How can a small protein grip a surface crowded with positive charge? The site on this target, a bacterial HicA family toxin from a type II toxin-antitoxin system, was rich in arginines, with small polar residues and modest nonpolar patches between them. A binder had to accommodate the charges, satisfy the polar groups and cover the patches all at once. The structures and binding effects described here came from prediction, not measurement.

Target sequence: MPWCESSPVARGKLRVLSGQEVCLILERHGFRRLRQRGSHIVMQGVSPAGKTTTVPVPNHKELRTGTLLSIIRQSGVPRSEFEERPRRVEYRGEVPLRR

Starting binder, a 94-residue minibinder: MNFNEEEEEAYYYYYGELLKENLGVSAEELMSLIFYYFNGYISEKSLKLLKKIFRKASKDPELRKAVLFDMYLFGDPEEYKKYLKEFEKIVYEQ

Co-folded model of the target and the binder:
């Protein structure tokens, strides 16, 4: 059943993401890997203002929430790309027998 | 001290405003300066800016917390120790 509503998600919980997963999201939004320096991957894209933007992404297994927020702001990629989906339990693939 | 996800988000915005209002940099700009410093790609201008930020922040306990929080968010625990050590070196070496 389609439970996803037409209204935008006003808030959402940020996903627990690795640096590699963040880089993949950024690549879908036009960023490229420019280089890797130490424990960080330097991503490069073009801001809406047409300026080249560089976003260093820690190549860690799990990024802290604040780091992710900083990447979102630097990249200009919508926060929704980094959020958990509101519900996955209600989609048809689940069989709630008891718990 | 550890923070849950809601606390990290709230403090990110709170400390980010303090950084902007009092030091003229966003949290993400400061993270970038720290990144370039530790990876040897920081320009002379940016290095002078980073040092000025660290020294000014060290004189105000709340601004110091804002800078340290930025370092805490940016690195894993081992990287945070390195960042903190370098912060102290810059502030106290003169």
């Amino acid at each position: 059943m389609p439970w996803c509503e037409s209204s935008p998600v006003a808030r959402g919980k940020l996903r627990v993401l690795s640096g590699q997963e963040v880089c993949l999201i950024l690549e879908r939004h036009g960023f490229r890997r420019l280089r890797q320096r130490g424990s960080h991957i330097v991503m490069q894209g073009v801001s809406p203002a047409g300026k080249t933007t560089t976003v260093p992404v820690p190549n860690h297994k799990e990024l802290r929430t604040g780091t992710l927020l900083s990447i979102i702001r630097q990249s200009g990629v919508p926060r929704s790309e980094f959020e958990e989906r509101p519900r996955r339990v209600e989609y048809r693939g689940e069989v709630p027998l008891r718990r | 001290m550890n923070f849950n996800e809601e606390e990290e988000e709230a403090y990110y915005y709170y400390y980010g405003e303090l950084l902007k209002e009092n030091l003229g940099v966003s949290a993400e700009e400061l993270m970038s300066l720290i990144f370039y410093y530790f990876n040897g790609y920081i320009s002379e201008k940016s290095l002078k800016l980073l040092k000025k930020i660290f020294r000014k922040a060290s004189k105000d306990p709340e601004l110091r917390k804002a800078v340290l929080f930025d370092m805490y968010l940016f690195g894993d625990p081992e990287e945070y120790k390195k960042y903190l050590k370098e912060f102290e070196k810059i502030v106290y070496e003169q």

In the starting model, the binder's first helix lay along the target helix running from T65 to Q74. Its second helix reached across to the target's strands, while its fourth approached target R64 and H40.

## Mutant 1

With E to Q at position 28, M to E at 31 and Y to W at 41, predicted recognition of the target deteriorated. Binder E28 had formed a salt bridge with target R73, while M31 and Y41 had rested against target S70 and R37. Neutralizing E28 may have hurt, but the mutant could not be placed reliably, leaving its contacts unknown. The starting binder remained the best design so far.

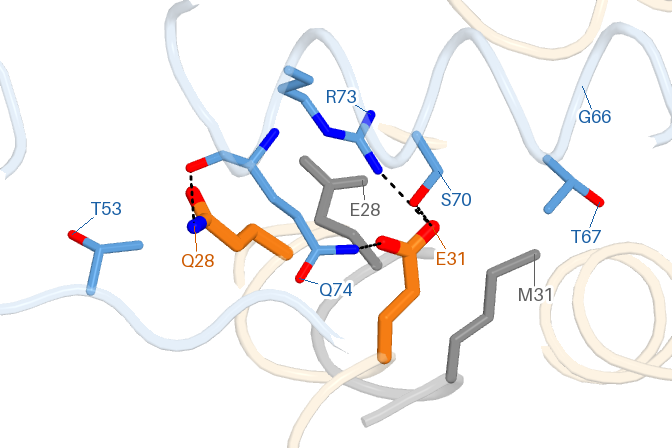
E to Q at 28 and M to E at 31 near target S70, R73 and Q74, with old side chains gray, new ones orange and target residues blue. Only one of the repeated predictions is pictured each time, with dashes for its possible hydrogen bonds; a bond that most other predictions lack is treated as absent in the text.

## Mutant 2

Substituting E to L at position 8, Y to G at 36 and Y to H at 72 gave a binder predicted to underperform the best design so far. Binder E8 had hydrogen-bonded to the backbone of target T65, which a leucine side chain cannot do, and Y72 had bonded to target R64. Glycine also tends to loosen helices. No dependable complex emerged to separate these possible costs.

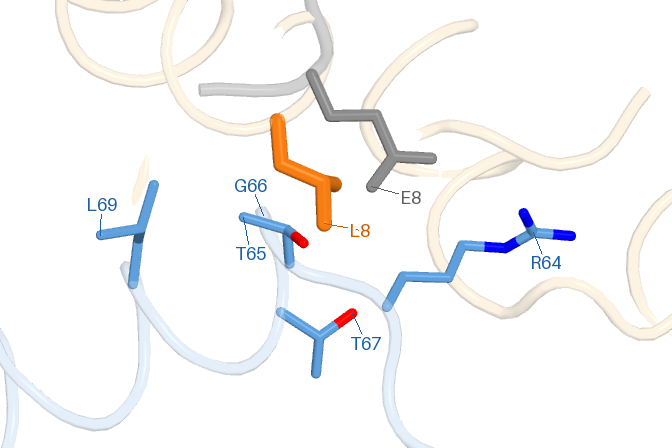
E to L at 8, overlaid on the earlier design's pose, near target R64, T65 and G66.

## Mutant 3

When Y to F at position 12 and E to H at 79 were modeled, the complex was destabilized. Binder Y12 had covered target G66, L69, S70 and R73, and E79 had hydrogen-bonded to target S39 and H60. The mutant's position was uncertain, so either the missing hydroxyl or the missing carboxylate could have mattered.

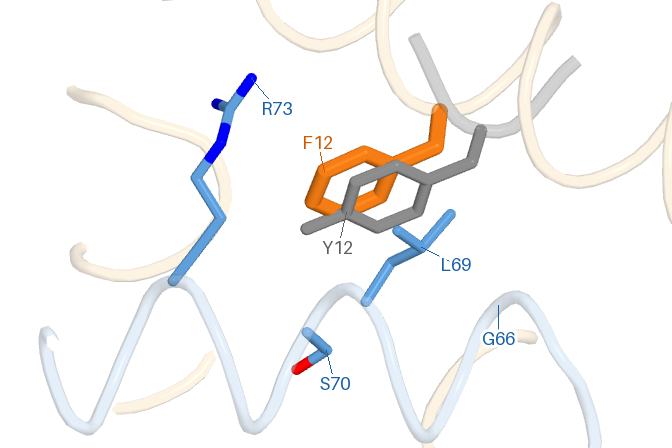
Y to F at 12 beside target G66, L69, S70 and R73.

## Mutant 4

The binder with S to Q at position 32 and Y to E at 41 was a stronger predicted hit and became the best design so far. Binder S32 had only grazed target Q74. The longer glutamine hydrogen-bonded to it and to the backbone of target T54, and lay against P56. Binder E41 turned a simple contact with target R37 into salt bridges with R35 and R37.

Elsewhere, binder Y36 gained a hydrogen bond to target T54, while E28 left target S70. Better reach and complementary charge probably both helped, though neither was tested alone.

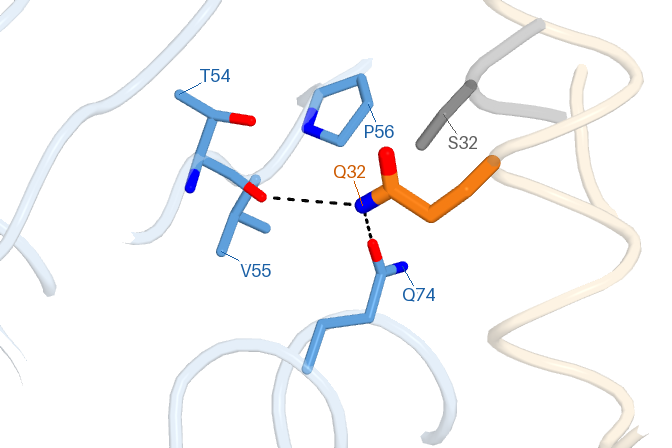
S to Q at 32 among target T54, V55, P56 and Q74.

## Mutant 5

With E to D at position 9, Y to G at 13 and E to D at 28, predicted recognition deteriorated sharply. Binder E9 had paired with target R11 and R79, and E28 with target R73. Aspartate kept the charge but may have been too short, and glycine may have weakened the first helix. No trustworthy arrangement was found to check either idea.

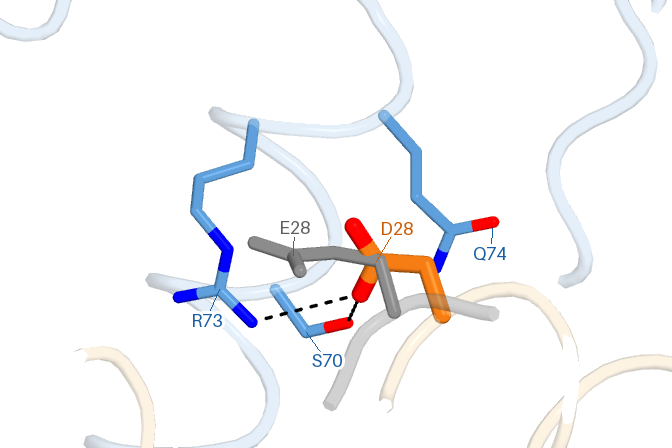
E to D at 28 near target S70, R73 and Q74.

## Mutant 6

A mutant carrying E to R at position 28 and E to S at 79 underperformed the best design so far in the predictions. The first substitution put a positive charge where the binder had paired with target R73, and the second shortened a side chain bonded to target S39. Repulsion was plausible, although the binding geometry stayed unresolved.

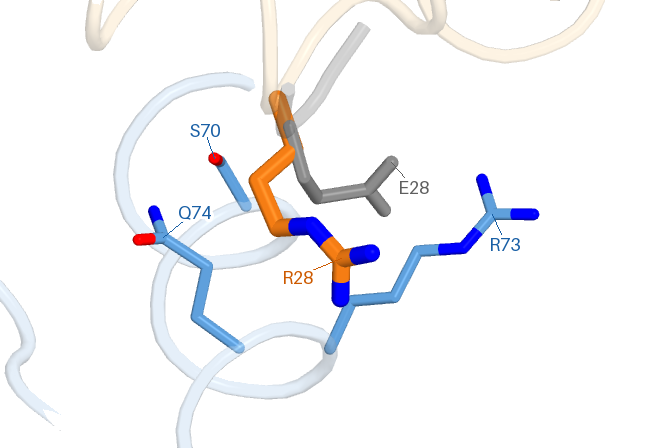
E to R at 28 near target S70, R73 and Q74.

## Mutant 7

When E to W at position 8, Y to T at 14, F to Y at 35 and E to K at 79 were modeled, the complex was greatly destabilized. Binder E8 had bonded to the backbone of target T65 and G66, and F35 had nestled among target R37, H40, V42 and P56. Binder Y14 had made no lasting contact. Added bulk at 8 or reversed charge at 79 might have been responsible, but no reliable placement showed which.

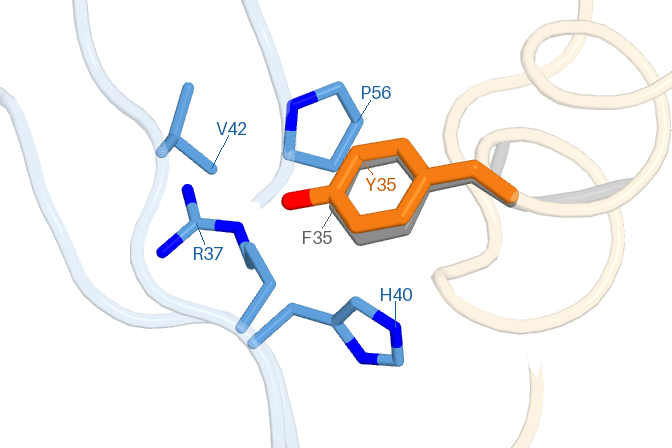
F to Y at 35, overlaid on the earlier design's pose, among target R37, H40, V42 and P56.

## Mutant 8

The binder with E to L at position 5, E to Q at 9 and Y to K at 13 was a much weaker predicted hit. Binder E5 and Y13 had been marginal contacts, but E9 had formed salt bridges with target R11 and R79. Making this helix less negative probably suited those arginines poorly, though the new contacts could not be established.

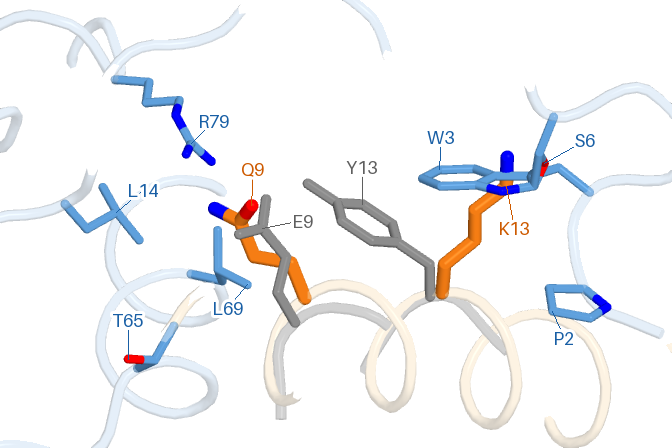
E to Q at 9 and Y to K at 13, overlaid on the earlier design's pose, near target T65, L69 and R79.

## Mutant 9

With F to V at position 35 and G to Y at 75, predicted recognition deteriorated. Of the target residues that binder F35 had covered, valine kept only H40, giving up R37, V42 and P56. Binder Y75 also met target H40 but lacked the glycine's backbone hydrogen bond to target R64. Binder F74 shifted from target H40 to P58 and T67, and M31 left target S70. The new contacts apparently did not repay the losses.

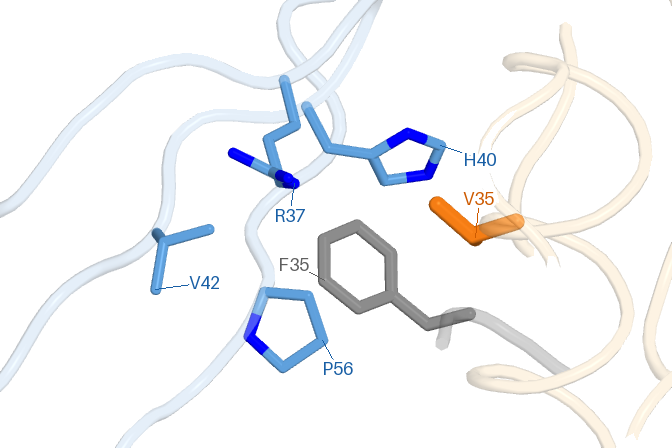
F to V at 35 among target R37, H40, V42 and P56.

## Mutant 10

Substituting Y to I at position 12, M to Q at 31 and L to A at 73 gave a binder predicted to underperform the best design so far. The original side chains had together covered target G66, L69 and S70. Smaller or more polar replacements may have left that helix face poorly covered, but the model settled on no convincing complex.

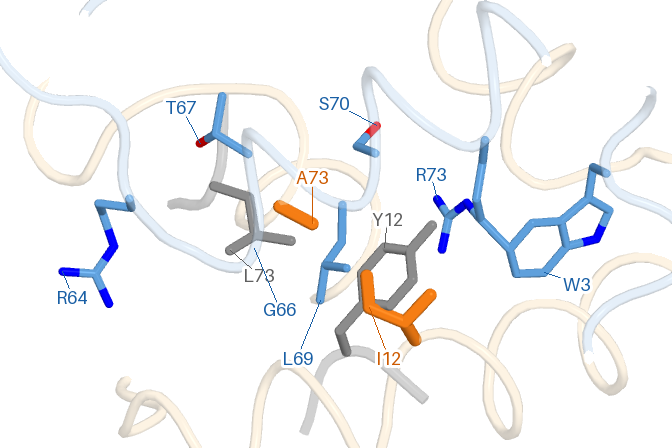
Y to I at 12 and L to A at 73 near target G66, T67, L69 and S70.

## Mutant 11

When E to Y at position 28, F to W at 35, N to Y at 39 and F to L at 74 were modeled, the complex was about as stable as before. Binder Y28 still touched target R73 and Q74, without the salt bridge. Binder W35 kept the phenylalanine's contacts and added a hydrogen bond to target H40, Y39 spread over target R37, G38 and H40, and L74 preserved its predecessor's contacts.

Binder E41, however, lost its pairing with target R35, and Y36 its bond to target T54. Gains and losses seemed to cancel, and the substitutions were not carried forward.

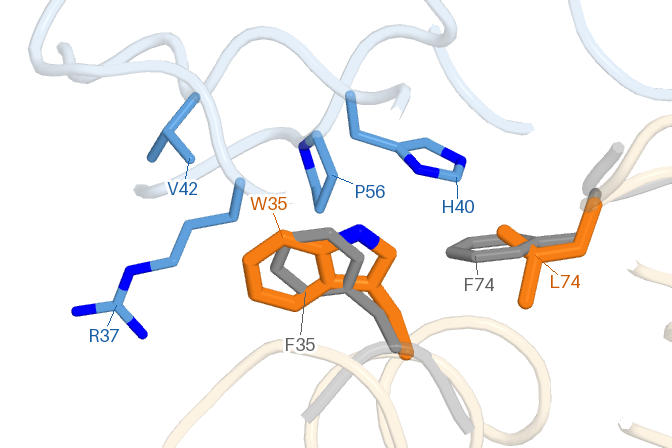
F to W at 35 and F to L at 74 near target R37, H40, V42 and P56.

## Mutant 12

The binder with E to Y at position 5, Y to L at 13, Q to E at 32 and E to Q at 79 was a far weaker predicted hit. Binder Q32 had hydrogen-bonded to target Q74 and the T54 backbone. Its amide could donate hydrogen bonds, whereas a charged glutamate could only accept them. That was one possible cause among several, since the mutant's placement was unreliable.

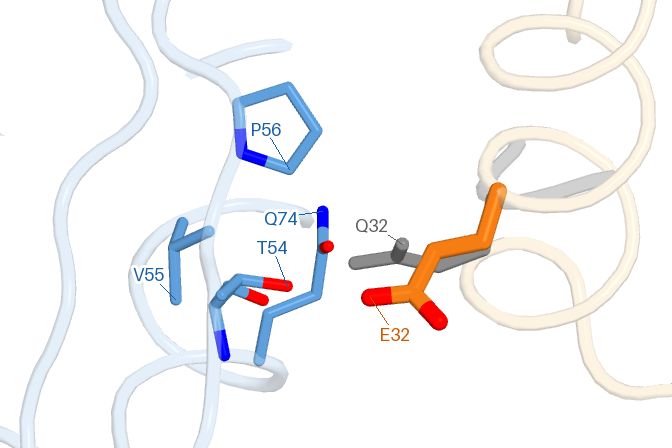
Q to E at 32, overlaid on the earlier design's pose, near target T54, P56 and Q74.

## Mutant 13

With Y to E at position 13, N to A at 39, L to I at 73 and D to S at 76, predicted recognition improved, making this the best design so far. Binder Y13 had merely brushed the target, but E13 formed a salt bridge with target R73. Binder I73 added side-chain contact with target T67, A39 still touched target R37, and S76 stayed peripheral. The gains apparently outweighed the loss of backbone hydrogen bonds from binder F74 and G75 to target H40 and R64.

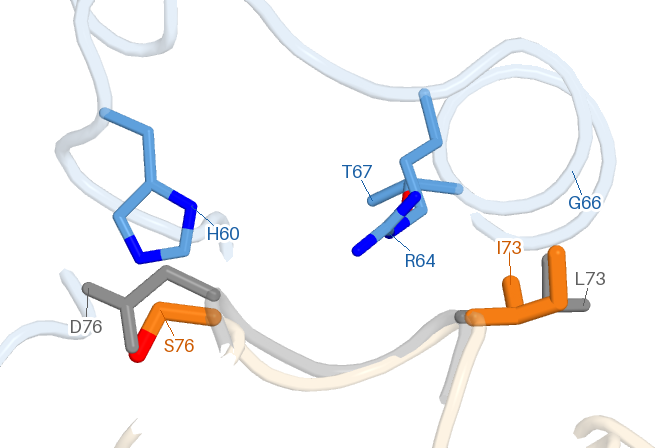
L to I at 73 and D to S at 76 near target H60, R64, G66 and T67.

## Mutant 14

A mutant carrying E to D at position 5, A to I at 10 and F to M at 74 was predicted to outperform the best design so far, and replaced it. Binder E5 had simply touched target T65, while the shorter D5 also hydrogen-bonded to it. Binder M74 traded the ring's contacts with target H40 and P56 for a backbone hydrogen bond to H40. These bonds may have helped. Position 10 made no lasting target contact in either form.

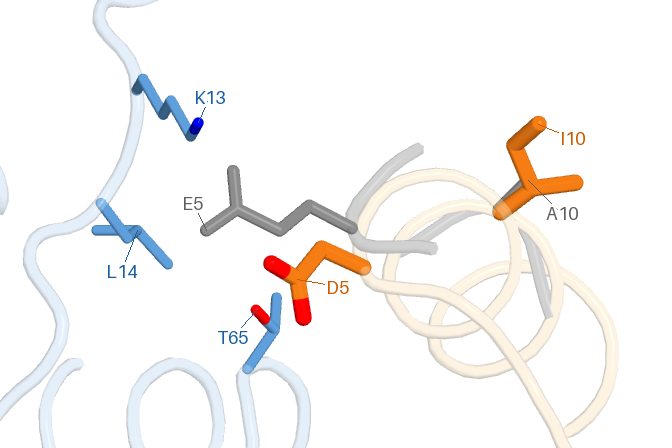
E to D at 5 and A to I at 10 near target K13, L14 and T65.

## Mutant 15

When E to K at position 28 and E to A at 41 were modeled, the complex was strongly destabilized. Binder K28 touched target Q74 but no longer R73, and A41 lost the salt bridges with target R35 and R37. Binder D5 and E8 also loosened their hold on target T65. Losing charge pairing at both ends of the second helix was the likeliest explanation.

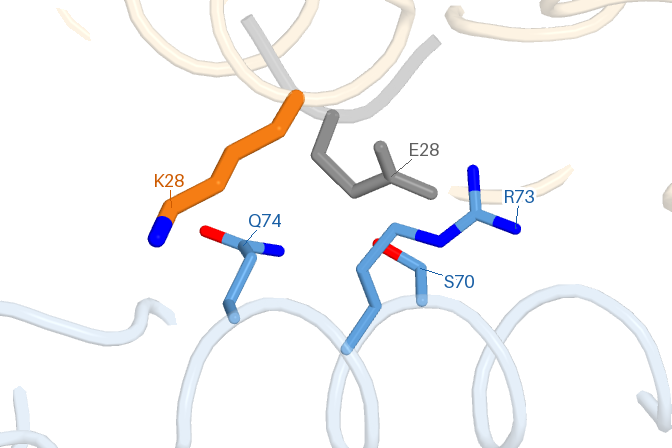
E to K at 28 near target S70, R73 and Q74.

## Mutant 16

The binder with E to N at position 8, E to L at 9 and E to R at 28 was a much weaker predicted hit. These glutamates had paired with target R64, with R11 and R79, and with R73, respectively. No credible binding mode emerged, consistent with removing so much negative charge opposite an arginine-rich surface.

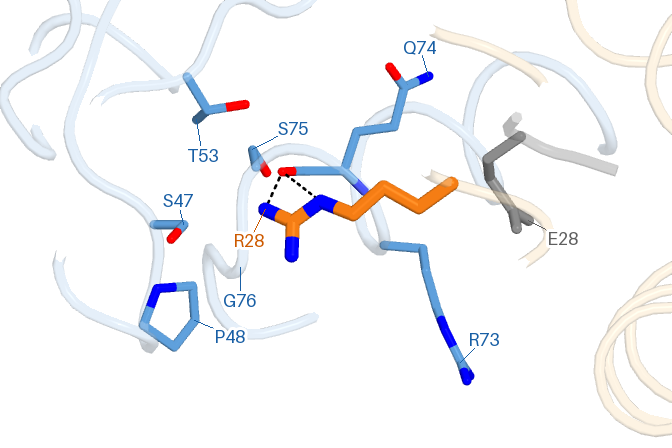
E to R at 28, with target residues including T53, R73 and Q74.

## Mutant 17

With F to M at position 35, E to R at 41, Y to F at 72 and E to Q at 79, predicted recognition deteriorated greatly. The binder lost the ring over target V42 and P56, the acid facing target R35 and R37, and the hydroxyl near target R64. The charge reversal was a natural suspect, but the complex was too uncertain to assign blame.

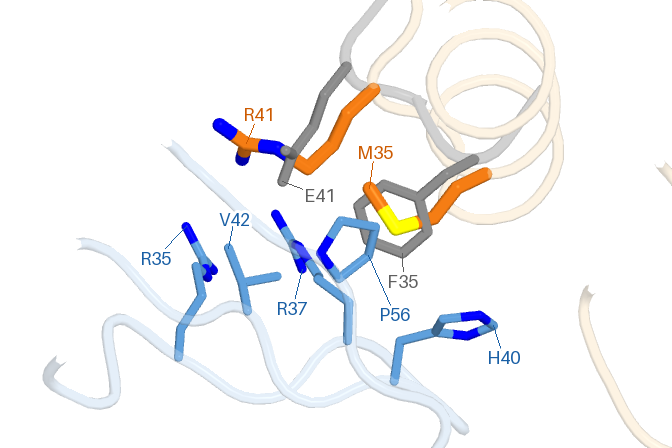
F to M at 35 and E to R at 41 near target R35, R37, H40, V42 and P56.

## Mutant 18

Substituting E to Q at position 8, Y to Q at 36 and K to R at 65 gave a binder predicted to outperform the best design so far, and it was kept. Binder Q8 gave up the salt bridge with target R64 but retained hydrogen bonds to the backbone of target T65 and G66. Both it and binder E9 now lay against T65. Binder Q36 lost the bond to target T54, and position 65 stayed off the interface. These contacts did not clearly explain the gain.

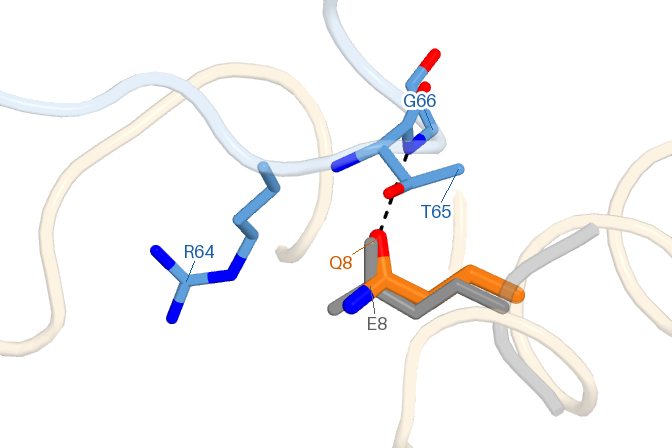
E to Q at 8 beside target R64, T65 and G66.

## What the predictions favored

Mutant 18, which also carried the substitutions of mutants 4, 13 and 14, was the best overall. Its interface was modeled with confidence, and it was predicted to bind far better than the start.

Final binder: MNFNDEEQEIYYEYYGELLKENLGVSAEELMQLIFQYFAGEISEKSLKLLKKIFRKASKDPELRRAVLFDMYIMGSPEEYKKYLKEFEKIVYEQ

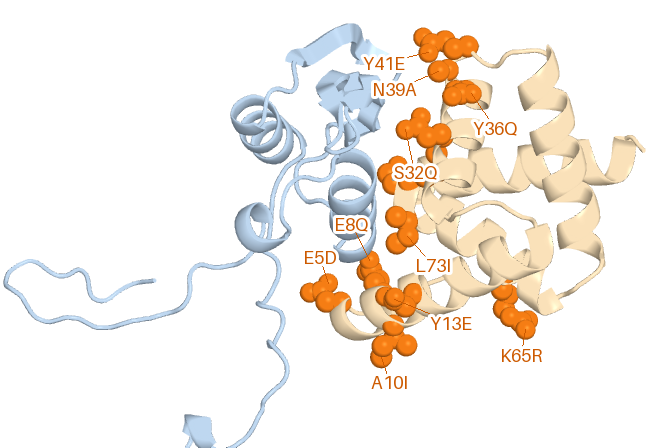
The whole final complex, with the target pale blue, the binder pale orange and side chains that differ from the start as orange spheres.

Because substitutions always came in groups, the preferences at single positions remained inferences. The predictions favored glutamates facing the target's arginines: binder E9 at R79, E13 and E28 at R73, and E41 at R35 and R37. Not every salt bridge was essential, since mutants with tyrosine at 28 or glutamine at 8 held their own or improved.

Neutral polar parts of the target favored hydrogen-bonding partners of suitable length: binder D5 and Q8 at target T65, Q32 between target T54 and Q74, and E79 at target S39 and H60. Binder Y72 supplied a similar bond to target R64. For surface coverage, the models favored a large aromatic, F or W, at binder position 35 over target V42 and P56, with binder Y12, M31 and I73 against the target helix.

The predictions argued against positive charge at binder positions 28 and 41, against shortening or neutralizing E9, against replacing E79, and against shrinking the side chains at 12, 35 and 73.